Q: The target is an HTH lysR-type domain-containing protein from an unclassified Acinetobacter.

Target sequence: MDRNLQFLAPLNGINEKRLRYFYTVMMFGSMRKAADILNIEQSAMSRQIQLFESELKINLFKRKGRHIIPTEAAYLVLEYFKENKNRENELFDSLT

Starting nanobody: EVQLVESGGGLVQAGGSLRLSCVASGITSPLNAVAWYRQPPGNERDWVATILGDSTYYADSVKGRFTVSRDNAKNTLYLQMNSLEPEDTATYYCWDFNRIIWGQGTLVTVSS

Co-folded model of the target and the binder:
């Protein structure tokens, strides 16, 4: 398998940058706090989350004024992270 | 095997206080990026507070009333809840972001 093609075309269209942005919003419960941590504008964070939701064709957050609340789908995406991280760890263990 | 176990939930009157604990077992490194979430009856889980390294962060709804802390010698995350209101009624979960695990939850019921 061509390793460079695999890394250039992420599996199933999951964008790892957007996934990291999503993960940070989950960690701090806030677009603003997540943006500050990642040293980006809040508008850029909001746009990346909206693009991620569009990519997945699901709503990850509900908006209530200045507050956001994760949907159940958001927690399923976190569990997907866990499963992928476990597969990576198993791969690296096999290589050593 | 890594596990998180919450405890300290119960029934308390409005204006009262509770302290929740989340004990991590099976870990090989200290708790560093951990959080409390809560799920009110019939609603989604919502963020309450986060510890990242030495920094703490709080949802606006609990700021000034709740304090998150950590004791790495005991691998334990705490949530001190003061001035409790009926709106604080929920199942409270701890979450470890680095290990991507939840605890089982502990129920807090605040009566008026």
């Amino acid at each position: 398998m061509d390793r460079n093609l695999q890394f250039l075309a992420p599996l199933n269209g999951i964008n790892e940058k957007r996934l990291r942005y999503f993960y940070t919003v989950m960690m701090f419960g806030s677009m603003r706090k997540a943006a500050d941590i990642l040293n980006i504008e809040q508008s850029a964070m909001s746009r990346q989350i909206q693009l991620f939701e569009s990519e997945l064709k699901i709503n990850l957050f509900k908006r209530k004024g200045r507050h956001i609340i994760p949907t159940e789908a958001a927690y399923l995406v976190l569990e997907y992270f866990k499963e992928n991280k476990n597969r990576e760890n198993e791969l690296f263990d096999s290589l050593t | 095997e890594v596990q998180l176990v919450e405890s300290g939930g119960g029934l308390v009157q409005a204006g009262g206080s509770l302290r929740l604990s989340c004990v991590a077992s099976g870990i090989t490194s200290p708790l560093n990026a951990v959080a409390w979430y809560r799920q009110p009856p019939g609603n989604e889980r919502d963020w309450v507070a986060t510890i990242l390294g030495d920094s703490t962060y709080y949802a606006d709804s609990v700021k000034g009333r709740f304090t998150v802390s950590r004791d790495n010698a005991k691998n334990t995350l705490y949530l001190q809840m003061n001035s409790l209101e009926p709106e604080d009624t929920a199942t409270y979960y701890c979450w470890d972001f680095n290990r991507i695990i939840w605890g089982q939850g502990t129920l807090v019921t605040v009566s008026s």

A: Every structure and every effect on binding here is computed rather than measured.

Q: Numbering each chain sequentially, what do the nanobody swaps T50V and Y58R do?

A: The mutant comes out far behind the starting design in the prediction. In CDR2, T50 hydrogen-bonds to the backbone of target M27 and rests against target F28, while Y58 grazes target K33. Valine lacks threonine's hydroxyl, and arginine brings positive charge near a lysine, but the mutant has no reliable modelled position, so the cause is uncertain.

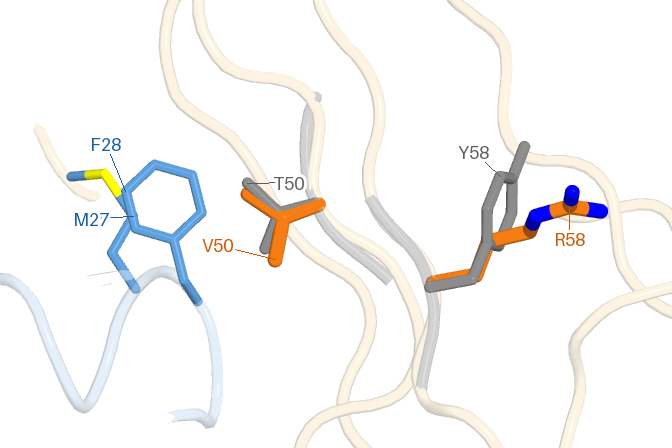
T50V and Y58R overlaid on the earlier pose near target M27 and F28, with old side chains gray, new ones orange and target residues blue. Each close-up shows one of several predicted models, with close polar atoms joined by dashes; the text counts only contacts that most of the models share.

Q: What about L52I with N98D?

A: Computed binding goes down. Either side chain at 52 lies against target F28, but in CDR3 the backbone hydrogen bond from N98 to target K85 disappears, and D98 finds no lasting partner. That loss may be the cause, though neither swap is tested alone.

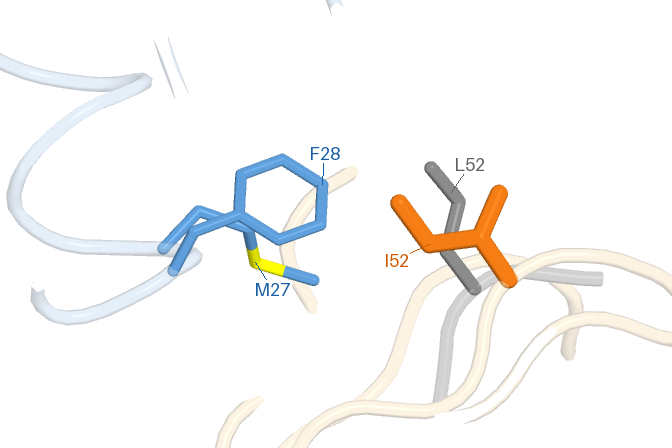
L52I beside target M27 and F28.

Q: How do F97A and I101E fare?

A: This mutant is predicted to bind more tightly and becomes the parent sequence. I101 only brushes target K82, whereas E101 forms a salt bridge with it. F97 leans on target M26 and M27; A97 keeps the M27 contact and adds a backbone hydrogen bond to target Y23. Binder W95 now reaches both methionines and binder A33 reaches M27, so removing the ring may let its neighbours settle closer. Either swap could account for the gain.

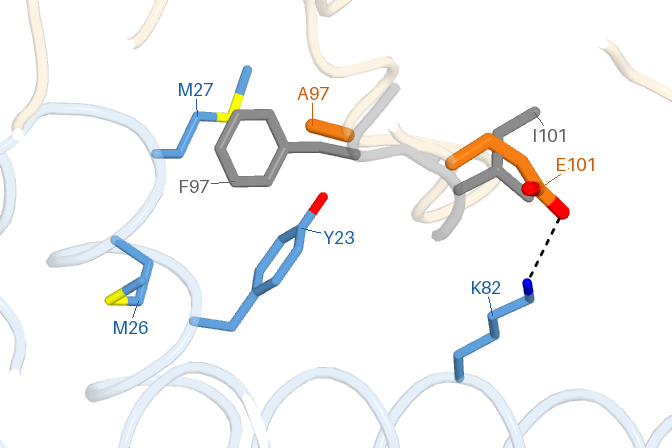
F97A and I101E with target Y23, M26, M27 and K82.

Q: And I100Q?

A: Predicted affinity is much lower. I100, in CDR3, nestles against target Y23, F81 and K82, and with glutamine the nanobody cannot be placed with confidence. A polar amide probably suits this aromatic patch poorly.

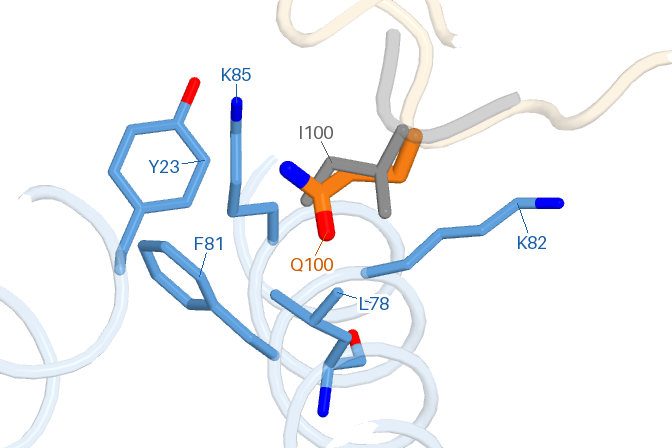
I100Q overlaid on the earlier pose, with target Y23, L78, F81, K82 and K85.

Q: What happens with A97V?

A: Computed binding is essentially unchanged, and the parent sequence keeps alanine. Valine retains the backbone bond to target Y23 and the contact with M27, and also presses against Y23. Meanwhile, binder A33 and L52 lose their contacts with target M27 and F28, respectively, perhaps offsetting that addition.

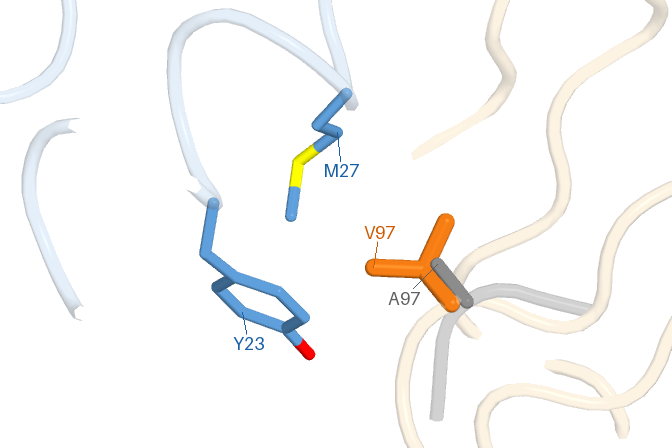
A97V next to target Y23 and M27.

Q: What do I100M and E101G do together?

A: The mutant is predicted to bind far more weakly. It replaces both the isoleucine against target Y23, F81 and K82 and the glutamate paired with K82, and no dependable pose emerges. Glycine cannot make the salt bridge, and both new residues add flexibility, which may unsettle the loop.

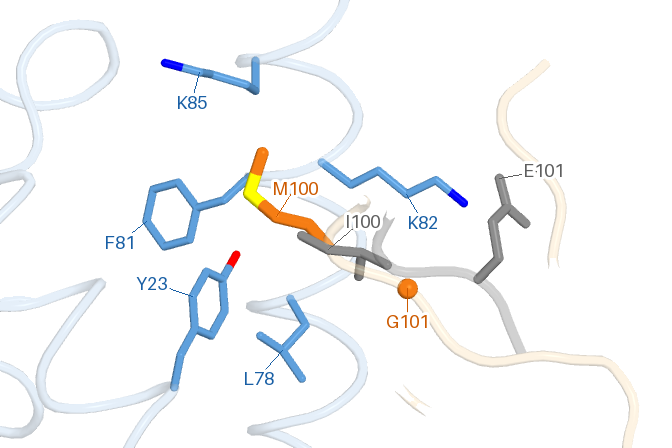
I100M and E101G with target Y23, L78, F81, K82 and K85.

Q: And R99I with I100P?

A: The pair comes out behind in the prediction. R99 hardly meets target K82, while I99 and binder D96 make backbone hydrogen bonds to it. However, P100 leaves the aromatic patch for target E83 and N86, binder E101 ends up near the like charge of E83, and some contacts with target M26 and M27 vanish. Proline may be bending the loop into a poorer fit.

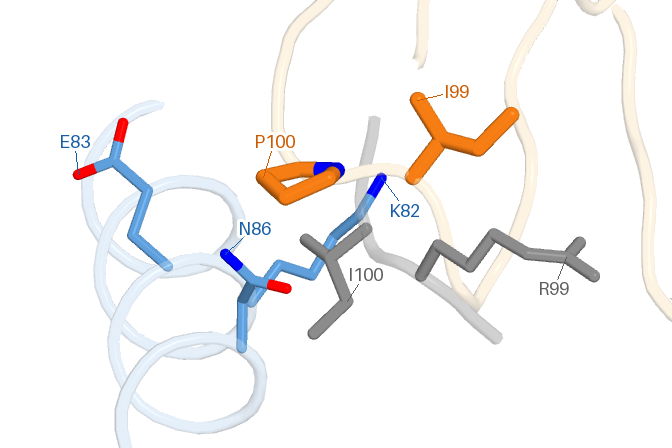
R99I and I100P near target K82, E83 and N86, with the old binder superimposed on the new pose.

Q: What does I100F do?

A: Predicted affinity is higher, and F100 joins the parent sequence. Phenylalanine keeps isoleucine's contacts with target Y23, F81 and K82 and extends to K85, although binder A33 slips off target M27. The larger ring plausibly covers more of the aromatic residues and the lysines' hydrocarbon stems.

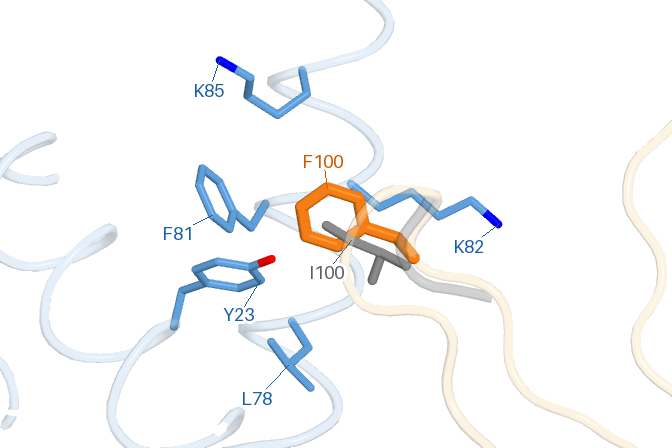
I100F among target Y23, L78, F81, K82 and K85.

Q: How about T50A and L52Q?

A: Computed binding goes up, so both swaps are carried forward. A50 gives up threonine's hydrogen bond to the target M27 backbone and its contact with F28, and only skims M27. Q52 lies against target F28 as leucine does. Elsewhere, binder A33 regains target M27, and binder Y58 gains a backbone hydrogen bond to target K33. CDR2 may be seating itself better, but neither swap can be credited alone.

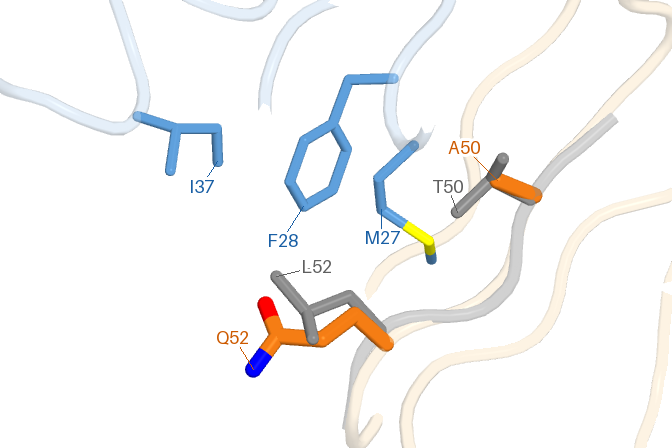
T50A and L52Q with target M27, F28 and I37.

Q: What is the effect of A35G?

A: Predicted affinity is far lower. A35, in CDR1, has only a glancing contact with target M27, and glycine has no consistent one. The contacts don't explain so large a drop; the methyl group might support the nanobody's own fold.

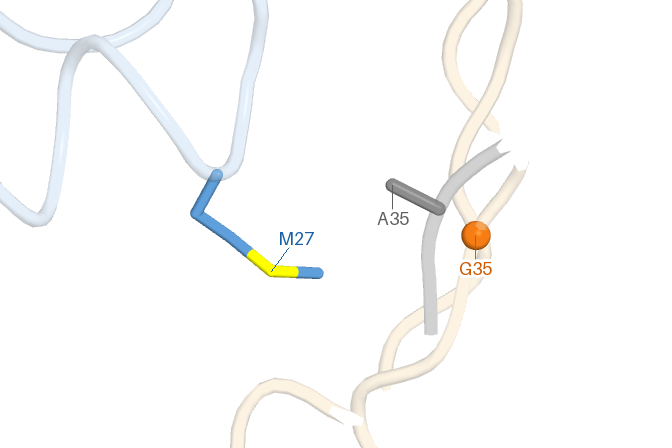
A35G near target M27.

Q: And A97E with E101Y?

A: Computed binding goes down sharply. E97 still meets target M27 but loses alanine's backbone bond and packing with Y23. Y101 rests on target K82 without a salt bridge. Binder W95 also parts from target Y23, and F100 from target F81, though A50 picks up target F28. A charge in a greasy spot and the missing ion pair could both contribute.

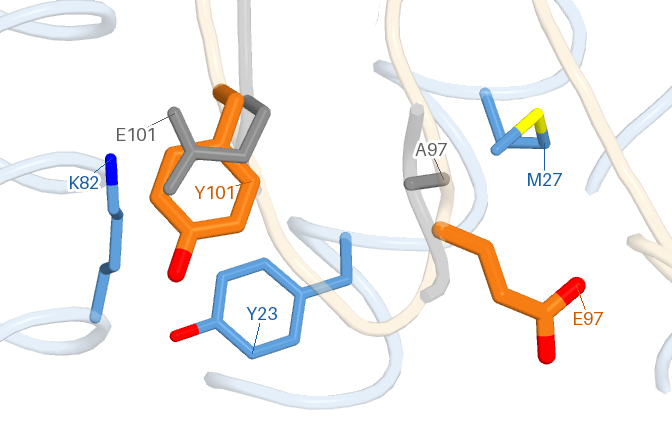
A97E and E101Y with target Y23, M27 and K82.

Q: What about A33F and R99Y?

A: This mutant is predicted to bind more weakly. In CDR1, F33 touches target M27 as alanine does, and Y99, like arginine, scarcely reaches target K82. Binder A50 gains contact with M27, but W95 loses target Y23, and the backbone bonds from A97 to Y23 and from Y58 to target K33 disappear. Extra bulk at 33 may push the surfaces apart.

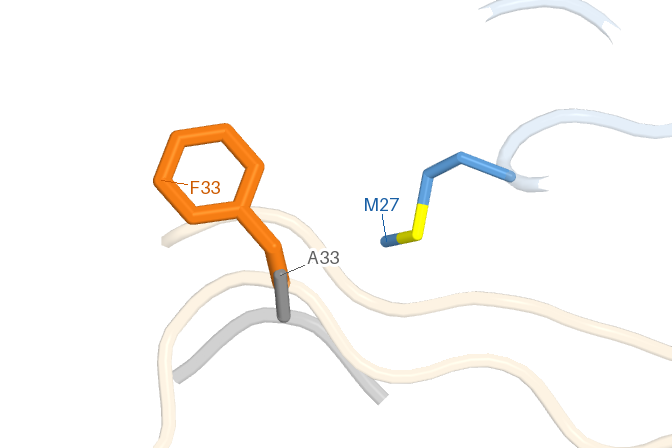
A33F beside target M27.

Q: How does E101R compare?

A: It comes out behind in the prediction. The salt bridge with target K82 gives way to a positive charge beside that lysine. As this swap stands alone, it is the clearest sign that the position favors an acid.

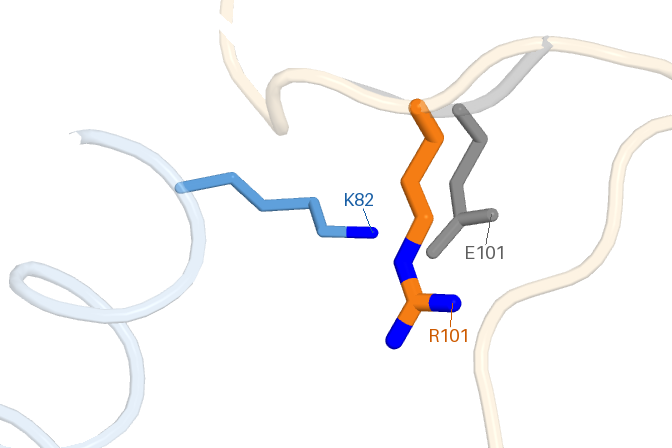
E101R and target K82.

Q: And F100V with E101I?

A: Predicted affinity is lower. V100 contacts target L78 and K82 and makes a backbone bond to K82, but misses Y23, F81 and K85, which the ring reaches. I101 replaces the salt bridge to K82 with a faint touch. Both losses probably matter.

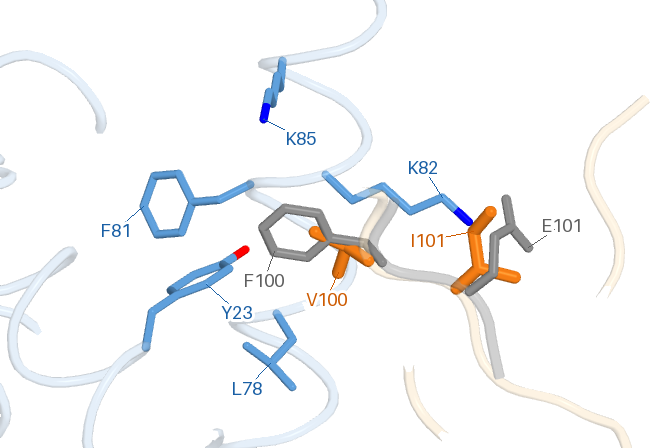
F100V and E101I with target Y23, L78, F81, K82 and K85.

Q: What comes of V34T and Y58T?

A: The mutant is about level in the prediction, and the parent sequence stays. Either residue at 34, in CDR1, only grazes target M27. T58 loses tyrosine's backbone bond to target K33, which suggests that this bond is dispensable.

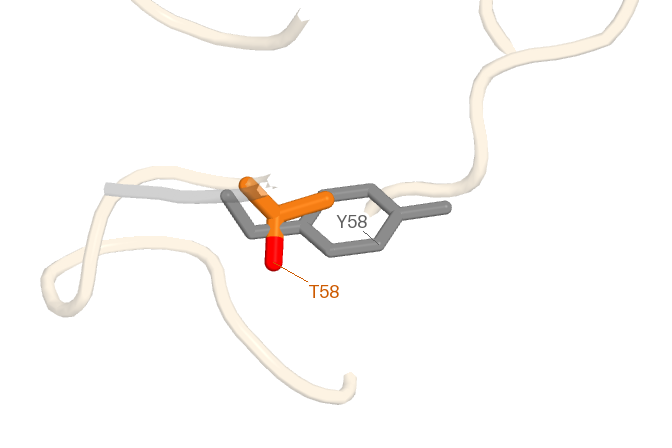
Y58T, with no target residue near enough to be drawn.

Q: What about Y58H with A97E?

A: The pair is predicted to bind much more weakly. H58 loses the backbone bond to target K33. E97 keeps target M27, but it and binder W95 again lose target Y23, while binder A35 and A50 gain contact with M27. Both mutants carrying A97E fall far behind, which points to the glutamate without isolating it.

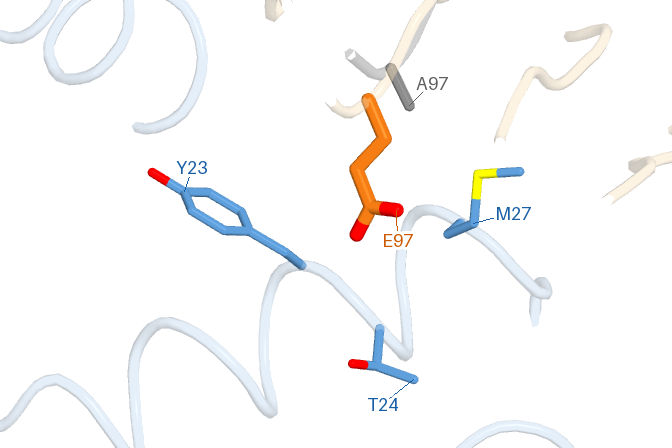
A97E with target Y23, T24 and M27.

Q: And Y57R?

A: Computed binding goes down. Y57, in CDR2, spans target F28, K33 and I37, whereas arginine misses I37. Binder Y58 loses its bond to K33, though A50 gains contact with target M27 and F28. A flat ring probably suits this surface better than a positive charge beside a lysine.

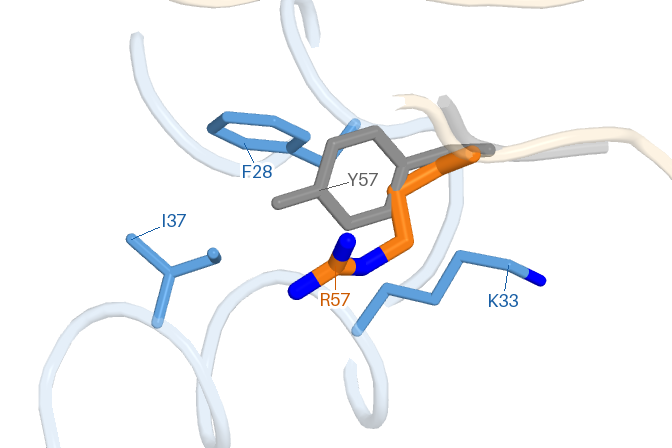
Y57R with target F28, K33 and I37.

Q: Which design is best overall?

A: The one carrying T50A, L52Q, F97A, I100F and I101E. Its predicted affinity is far higher than the starting design's, and its interface is modelled with confidence.

Final sequence: EVQLVESGGGLVQAGGSLRLSCVASGITSPLNAVAWYRQPPGNERDWVAAIQGDSTYYADSVKGRFTVSRDNAKNTLYLQMNSLEPEDTATYYCWDANRFEWGQGTLVTVSS

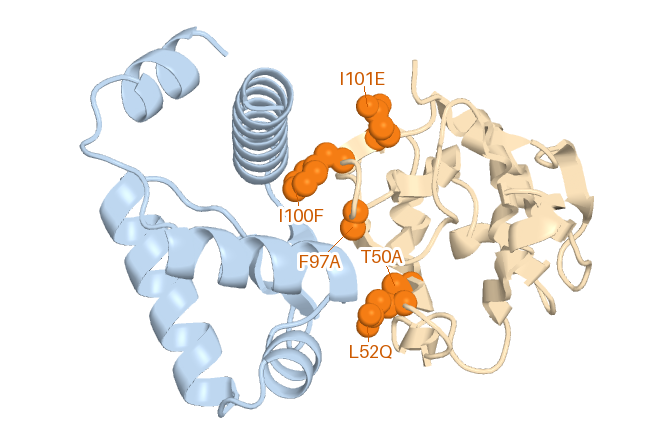
The whole final complex, with the target pale blue, the binder pale orange and side chains that differ from the start as orange spheres.

Q: What does this target want from a binder?

A: In CDR3, the predictions favor phenylalanine at 100 against target Y23, F81, K82 and K85, and glutamate at 101 to pair with K82. They also favor a small nonpolar residue at 97, alanine or valine, which leaves binder W95 in contact with target M26 and M27. In CDR2, they favor tyrosine at 57 across target F28, K33 and I37, along with A50 and Q52 as a pair.

The framework supplies much of the remaining modelled interface, though no swap tests it. Binder Y37 and W47 hydrogen-bond to the backbones of target M26 and M27, E44 pairs with target K62, D46 meets target I69, and R45 and W102 lie against target Y75.

The predictions argue against glutamine at 100, arginine at 57 or 101, and glycine at 35. With less certainty, because they appear only alongside other swaps, they also disfavor glutamate at 97, aspartate at 98, a bulky ring at 33, and proline, valine or methionine at 100.